Side-chain changes in a minibinder against a recombinase zinc beta ribbon domain-containing protein

The target was a recombinase zinc beta ribbon domain-containing protein from Gammaproteobacteria, of which the sequence used may represent a single domain. Its site combined strands carrying aromatic and other nonpolar side chains with loops carrying several basic residues.

Target sequence: MIDAICTYANTRKTYSILVFQNLSDSEIEKYRQHLECPECGGQAYYRKRSVDGKAACFGSRYHAEGCNEGRSSPQKEREVRHAVEVNQILSEQHEVVFDFFAKESKVSDSNDTSRLKKDKPVSSGTTKSHSQSPTQVRKKVLGFEKALNSLLRGSNLAESESLIEIDEGYKYKAKNLFVKFSDAEAADSPKEAKPKMYWGTLSHSDTEIEWLNPADCDDVGIPIKRHKNSILKQFNIAEKRDLEGAGLILFGKCFWNAQKTRKIIELWNADRIYISVAED

Starting binder, a helical design of 69 residues: MSRRRREAYELAREYFEYFKHFVANVPDPTLDDFLEFLEVYGISKEDGDLYRFLFELFEEYEEELRRRR

Co-folded model of the target and the binder:
Amino acid sequence: MIDAICTYANTRKTYSILVFQNLSDSEIEKYRQHLECPECGGQAYYRKRSVDGKAACFGSRYHAEGCNEGRSSPQKEREVRHAVEVNQILSEQHEVVFDFFAKESKVSDSNDTSRLKKDKPVSSGTTKSHSQSPTQVRKKVLGFEKALNSLLRGSNLAESESLIEIDEGYKYKAKNLFVKFSDAEAADSPKEAKPKMYWGTLSHSDTEIEWLNPADCDDVGIPIKRHKNSILKQFNIAEKRDLEGAGLILFGKCFWNAQKTRKIIELWNADRIYISVAED
Amino acid sequence: MSRRRREAYELAREYFEYFKHFVANVPDPTLDDFLEFLEVYGISKEDGDLYRFLFELFEEYEEELRRRR
């Protein structure tokens, strides 16, 4: 995207990328959480010029279907496949196990059962059909990558009555578990807060990458300082630009700051987070 | 002690319990951990007595930890 609409303070001003990147740092920080795609209205982000010279750009993780600004990409195709897989899992299973450590290939095949033909037993020279039971091998598992990619595509996950089992048999209706950053409701204290799967897109971080700021709203902050080194290493974050436009999902608690002016989403375990760096 | 100061002290004790939870997995919490806690909760010098009482509680806590070693 080379243009975005800024809605800060109930305005609707169109900025070109050339104009926006030359705004002052304070203006950019203020406006970058209020950007929309000029065609579909999808919440948008600003990416600054990279250290290695990639141009500044606007983008959105939320382009509506058929949006001309939302060009097809390997990342978008993967997200669509994951959304289809998640919808199918939810239609086939009333209860789904969530695994924080589940890993998905970036080119996940929606027909995993075809891979059972690669049976790992030592070849004996007998030509057995190792794929004779293609669908009975394993229970479908919902992990962070599939969940986030599905949510970014607007799948039924956030509205589903299906039960999601988390650690030690705790079960949550999916519609009560997954909460977009813009819909976050803060408890008065961390003791009263119930853990949820908070998700959305990132606008930017602070200079030291100790706070993550959503693109979806301006009243939520996600402090990561005590987990910073682990998170940056795990997701190969080399600079602030890698976080601009990233998808984020974490299992955490939401509570008010002392003045009740900012919602804090606290992560207490570095393994309960996933970041999908924007590939644009 | 005024009612306002007493209320600030009680609030500081409440927030200090949140600090203890914040550092529950840290064996020896430091001043840096306490300052991070204050920043996460948005507590600064502008909060007056709350800020001062929280520092007093942290200093007492830090001294208690030293005596246990």

On the target, the strands supplied W211, P223, F255 and E266, and the loops supplied S189 to K191, K225, R226, A258 and Q259. All structures were computed, and every binding outcome was inferred from them without measurement. Each candidate was made from the best design so far and compared with it.

1. S44T, in a binder loop, left predicted binding essentially unchanged. Neither serine nor threonine kept a stable contact with the target, so the added methyl group probably had nothing to act on. The change was not kept.

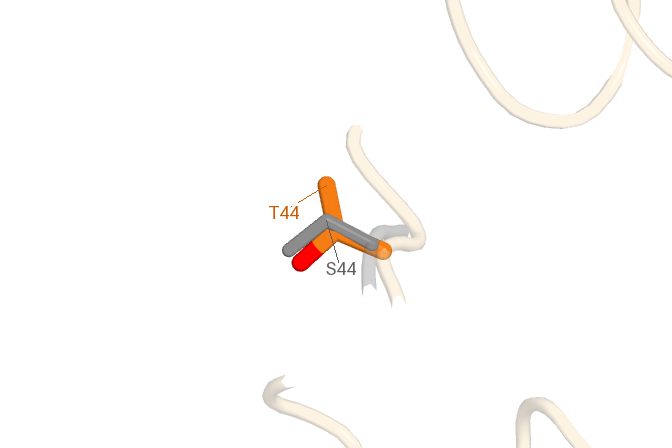
Binder change S44T, with the old side chain gray and the new one orange; target residues, blue in other close-ups, are too distant to appear. Throughout, dashed lines are the polar contacts of just the one model drawn; the text goes by what most predictions agree on, which may be fewer bonds.

2. The candidate combining Y18F in helix 1 with E39M in helix 2 ranked far worse and was dropped. Binder Y18 had rested against target S189 and P190, and binder E39 had hydrogen-bonded to target W211. Both changes removed polar groups, but the model could not place this candidate reliably, and the loss could not be assigned to either one.

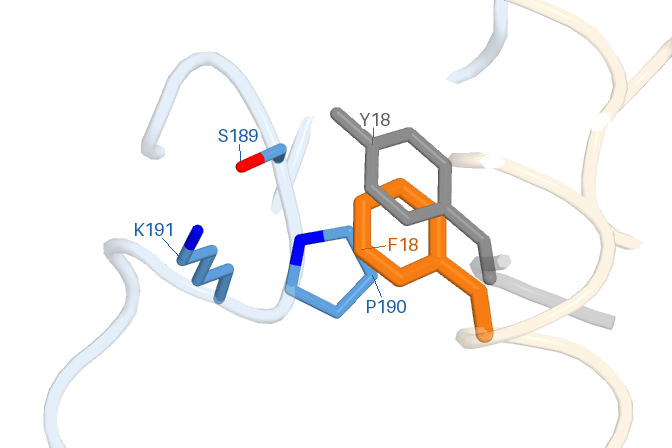
Binder change Y18F beside target S189, P190 and K191.

3. Y41Q, in helix 2, gave a poorer predicted binder. The tyrosine had packed against target P190 and F255 while its backbone hydrogen-bonded to that of target A258. Glutamine kept that bond and added another to the A258 backbone, and binder E39 gained packing against target W211, but the ring's contacts were lost. This suggested that nonpolar packing mattered more here than extra hydrogen bonding. Y41 was retained.

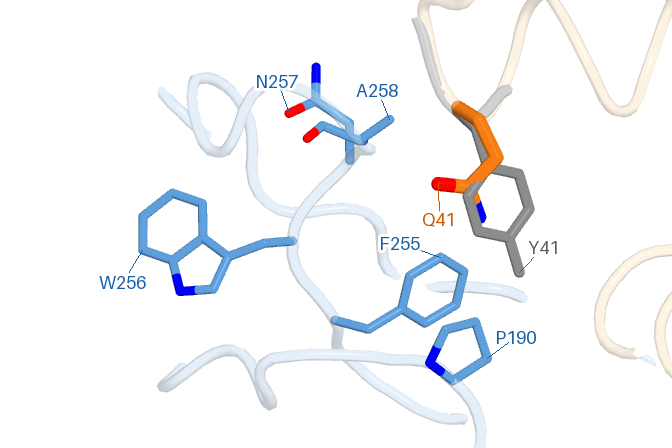
Binder change Y41Q with target P190 and F255 to A258.

4. With E39D alone, predicted binding was improved, and this candidate became the best design so far. Aspartate preserved the hydrogen bond to target W211 and also packed against it. Being a methylene shorter than glutamate, it may have fitted more closely against the indole while still offering a carboxylate.

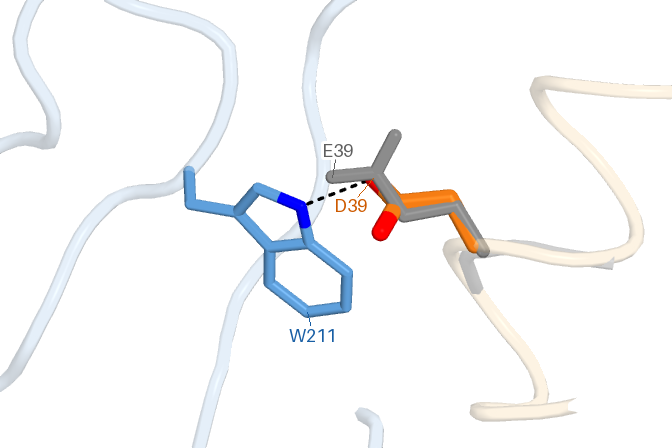
Binder change E39D next to target W211.

5. F22W, in helix 1, made the design less likely to bind, by the model, and was discarded. Phenylalanine had lain against target R226 and hydrogen-bonded to it through the binder backbone. Tryptophan did the same and added packing and a hydrogen bond with target E266. The contacts therefore did not explain the decline.

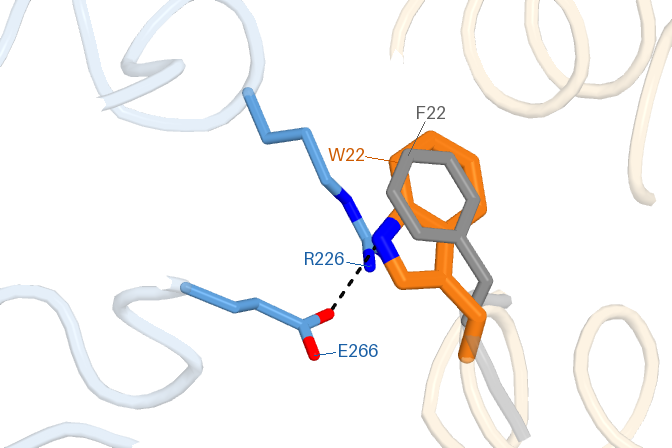
Binder change F22W with target R226 and E266.

6. H21D in helix 1 and D47M in a loop together gave a better predicted binder, and both were carried forward. Binder H21 had only grazed target W268, and the aspartate had no persistent partner in this candidate. At binder position 47, a hydrogen bond to target Q259 gave way to packing against the same residue. Flexible, nonpolar methionine may suit that edge of the site, although neither change was tested alone.

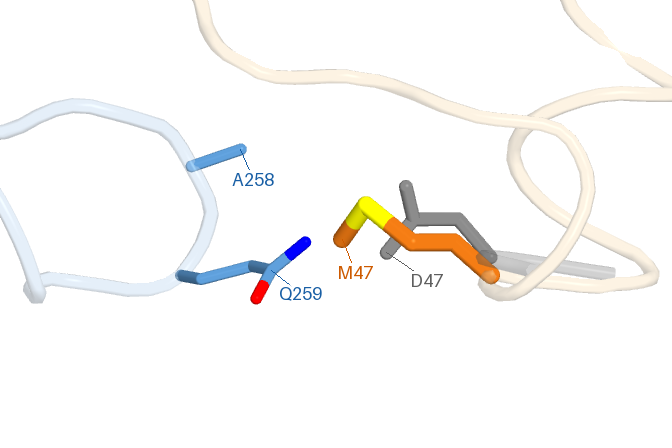
Binder change D47M near target A258 and Q259.

7. The E36Q candidate, altered in helix 2, was predicted to bind worse and was set aside. Glutamate had packed against target K225 and R226 and hydrogen-bonded to the R226 backbone, whereas glutamine kept only the K225 contact. Elsewhere, binder F22 gained packing against target E266, and binder D32 formed a salt bridge with target K225. Position 36 had given up contacts without making new ones, and the gains elsewhere apparently did not compensate.

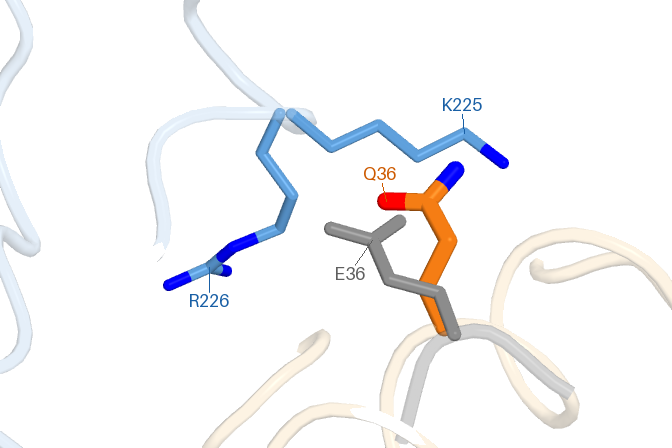
Binder change E36Q beside target K225 and R226.

8. After E17T, in helix 1, the design ranked about the same. Glutamate had made no lasting contact, and threonine only brushed target K191, consistent with a position on the margin of the interface. E17 stayed in place.

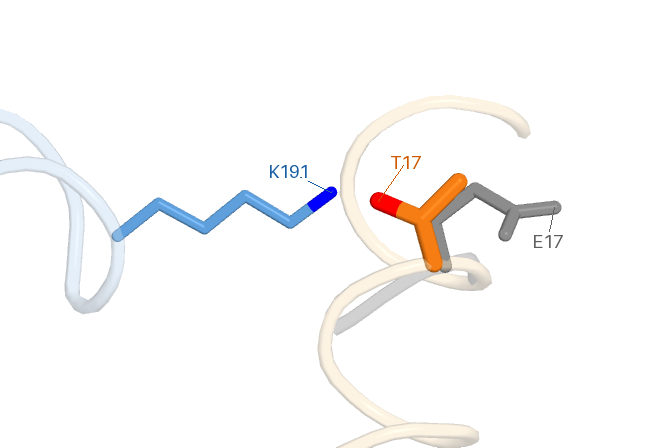
Binder change E17T near target K191.

9. Pairing F22E with F55M greatly reduced predicted binding, and the pair was not adopted. Binder F22 had packed against target R226, while binder F55, in helix 3, had no regular contact with the target. No dependable binding pose emerged. Losing an aromatic ring could have disturbed the interface or the binder's own fold, but the two changes could not be separated.

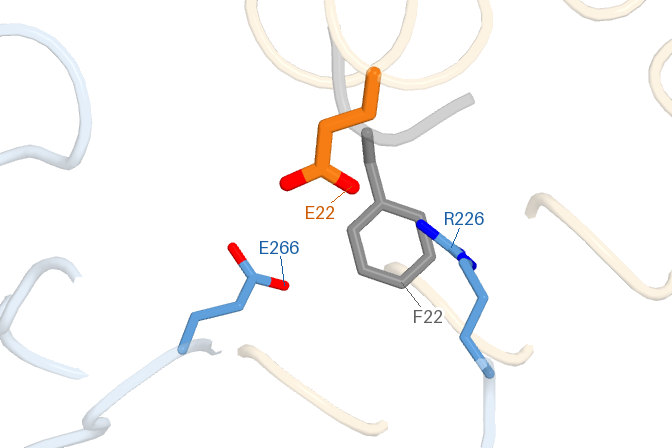
Binder change F22E with target R226 and E266.

10. Y18M with V40Q produced a much poorer predicted binder, which was rejected. Binder Y18 had covered target S189, P190 and K191, and binder V40, in helix 2, had sat against target P223. The new complex was too uncertain for its contacts to be read. Removing the ring or putting a polar amide against proline could each have been costly.

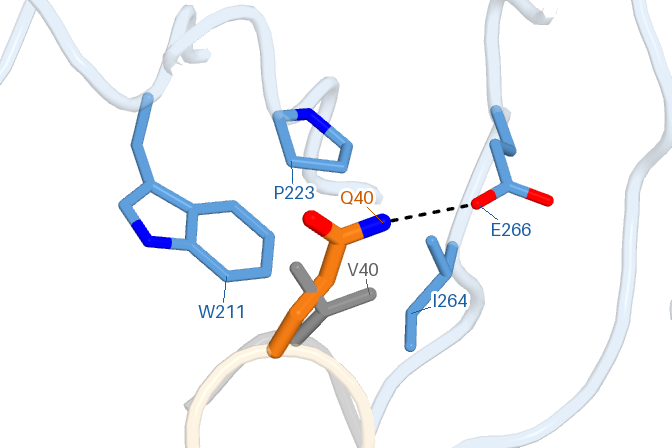
Binder change V40Q among target W211, P223, I264 and E266.

11. A candidate carrying D33Y, E36D, Y41Q and I43L was far less likely to bind, by the model, and none of its changes was kept. Beforehand, binder D33 had formed a salt bridge with target R226, and binder E36 had engaged target K225 and R226. Binder Y41 had packed against target P190 and F255, and the binder's loop residue I43 against target A258. The model found no trustworthy placement afterwards. Y41Q, already unfavorable alone, probably contributed, but the share of the others was unknown.

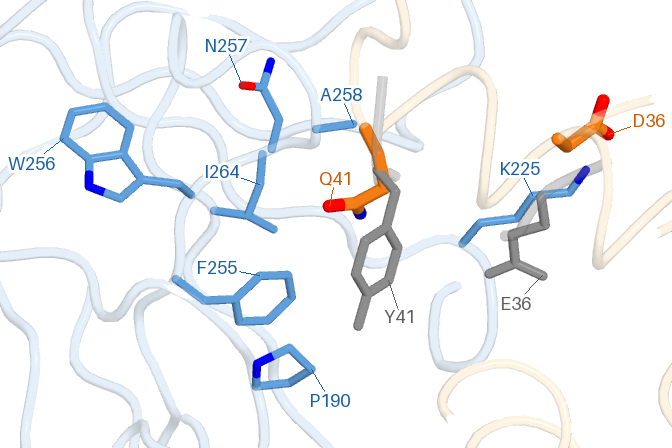
Binder changes Y41Q and E36D laid onto the earlier design's pose, with target residues including P190, K225, F255 and A258.

12. L31E, in helix 2, made no appreciable difference to predicted binding and was not retained. Neither side chain engaged the target consistently, so the new negative charge apparently gained nothing from the site's basic residues.

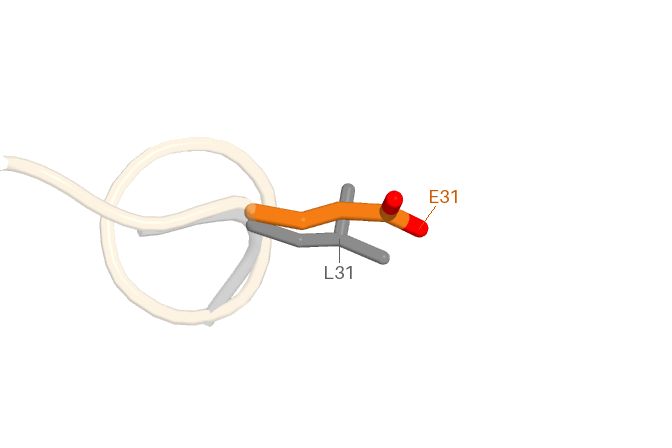
Binder change L31E, with no target residue near enough to be drawn.

13. With L11E, in helix 1, the candidate ranked about level with the best design so far, which stayed as it was. This position lacked a stable target contact both before and after, which probably explained its tolerance of a charged residue.

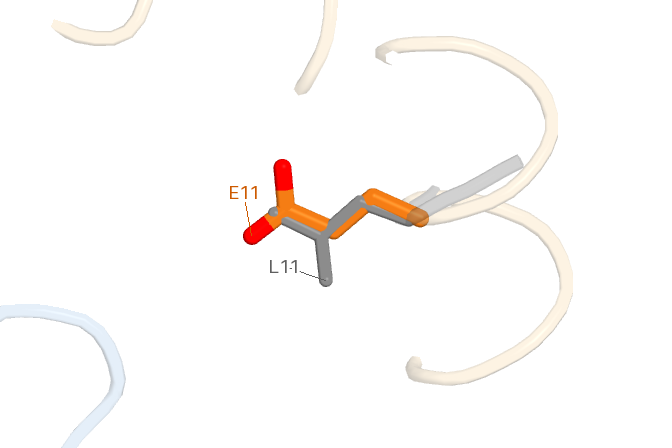
Binder change L11E, with no target residue within drawing range.

14. The combination of R13E, F22E, E36F and E60A was predicted to bind better, and all four changes were kept. Binder positions 13 and 60 had no sustained target contact in either form. Binder E22 replaced the former packing and backbone hydrogen bond to target R226 with a salt bridge, although it lay near the like charge of target E266. Binder F36 gave up the contacts with target R226 but packed against target W211, P223 and K225, a surface plausibly suited to an aromatic ring. Binder D32 gained a salt bridge with target K225, binder D33 a backbone hydrogen bond to target R226, and binder V40 packing against target F255. The backbone hydrogen bond from binder G42 to target Q259 was lost. Since F22E had fared badly alongside F55M, the exchange of ring and acid between positions 22 and 36 may have worked as a pair, though no candidate isolated it.

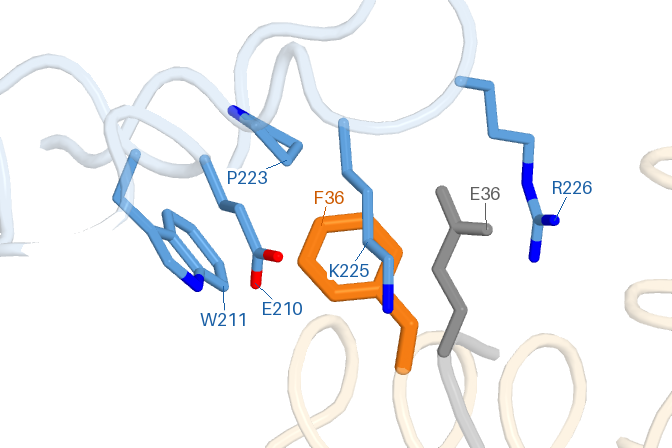
Binder change E36F with target E210, W211, P223, K225 and R226.

Candidate 14 was the best design overall. It carried R13E, H21D, F22E, E36F, E39D, D47M and E60A, ranked far better than the starting design, and had a confidently predicted interface.

Final binder sequence: MSRRRREAYELAEEYFEYFKDEVANVPDPTLDDFLFFLDVYGISKEMGDLYRFLFELFEAYEEELRRRR

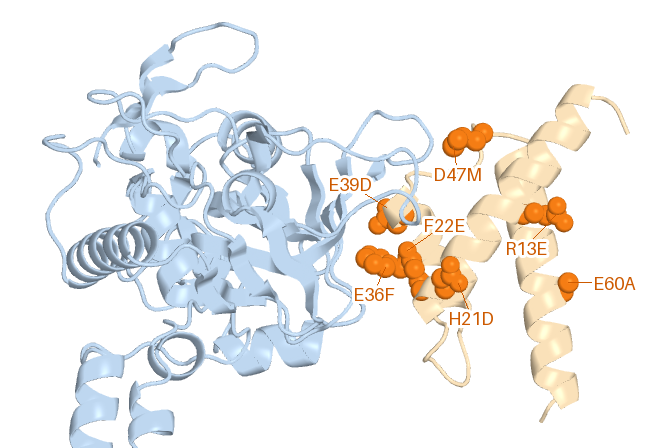
The final complex, with the target pale blue, the binder pale orange and the side chains that differ from the start shown as orange spheres.

The predictions favored a binder that covered the target's nonpolar residues and met its basic loops with acids. In the best design, aromatic F36 and small, nonpolar V40 together covered target W211, P223 and F255. Binder Y41 lay against target P190 and F255, and binder Y18 along target S189 to K191. Binder Y15, I43 and M47 supplied packing at target A258 and Q259. Among the binder's acids, D21 paired with target K191, D32 with target K225, and E22 and D33 with target R226. The short acid at binder position 39, against target W211, was the only gain traced to a single change.

The predictions disfavored glutamine at binder positions 36 and 41 and tryptophan at 22, and extra hydrogen bonds did not ensure a better rank. Replacing binder Y18 together with E39 or V40 was strongly disfavored, as was F22E with F55M, although individual effects were unresolved. The single changes at binder positions 11, 17, 31 and 44, which had little or no target contact, offered no predicted benefit.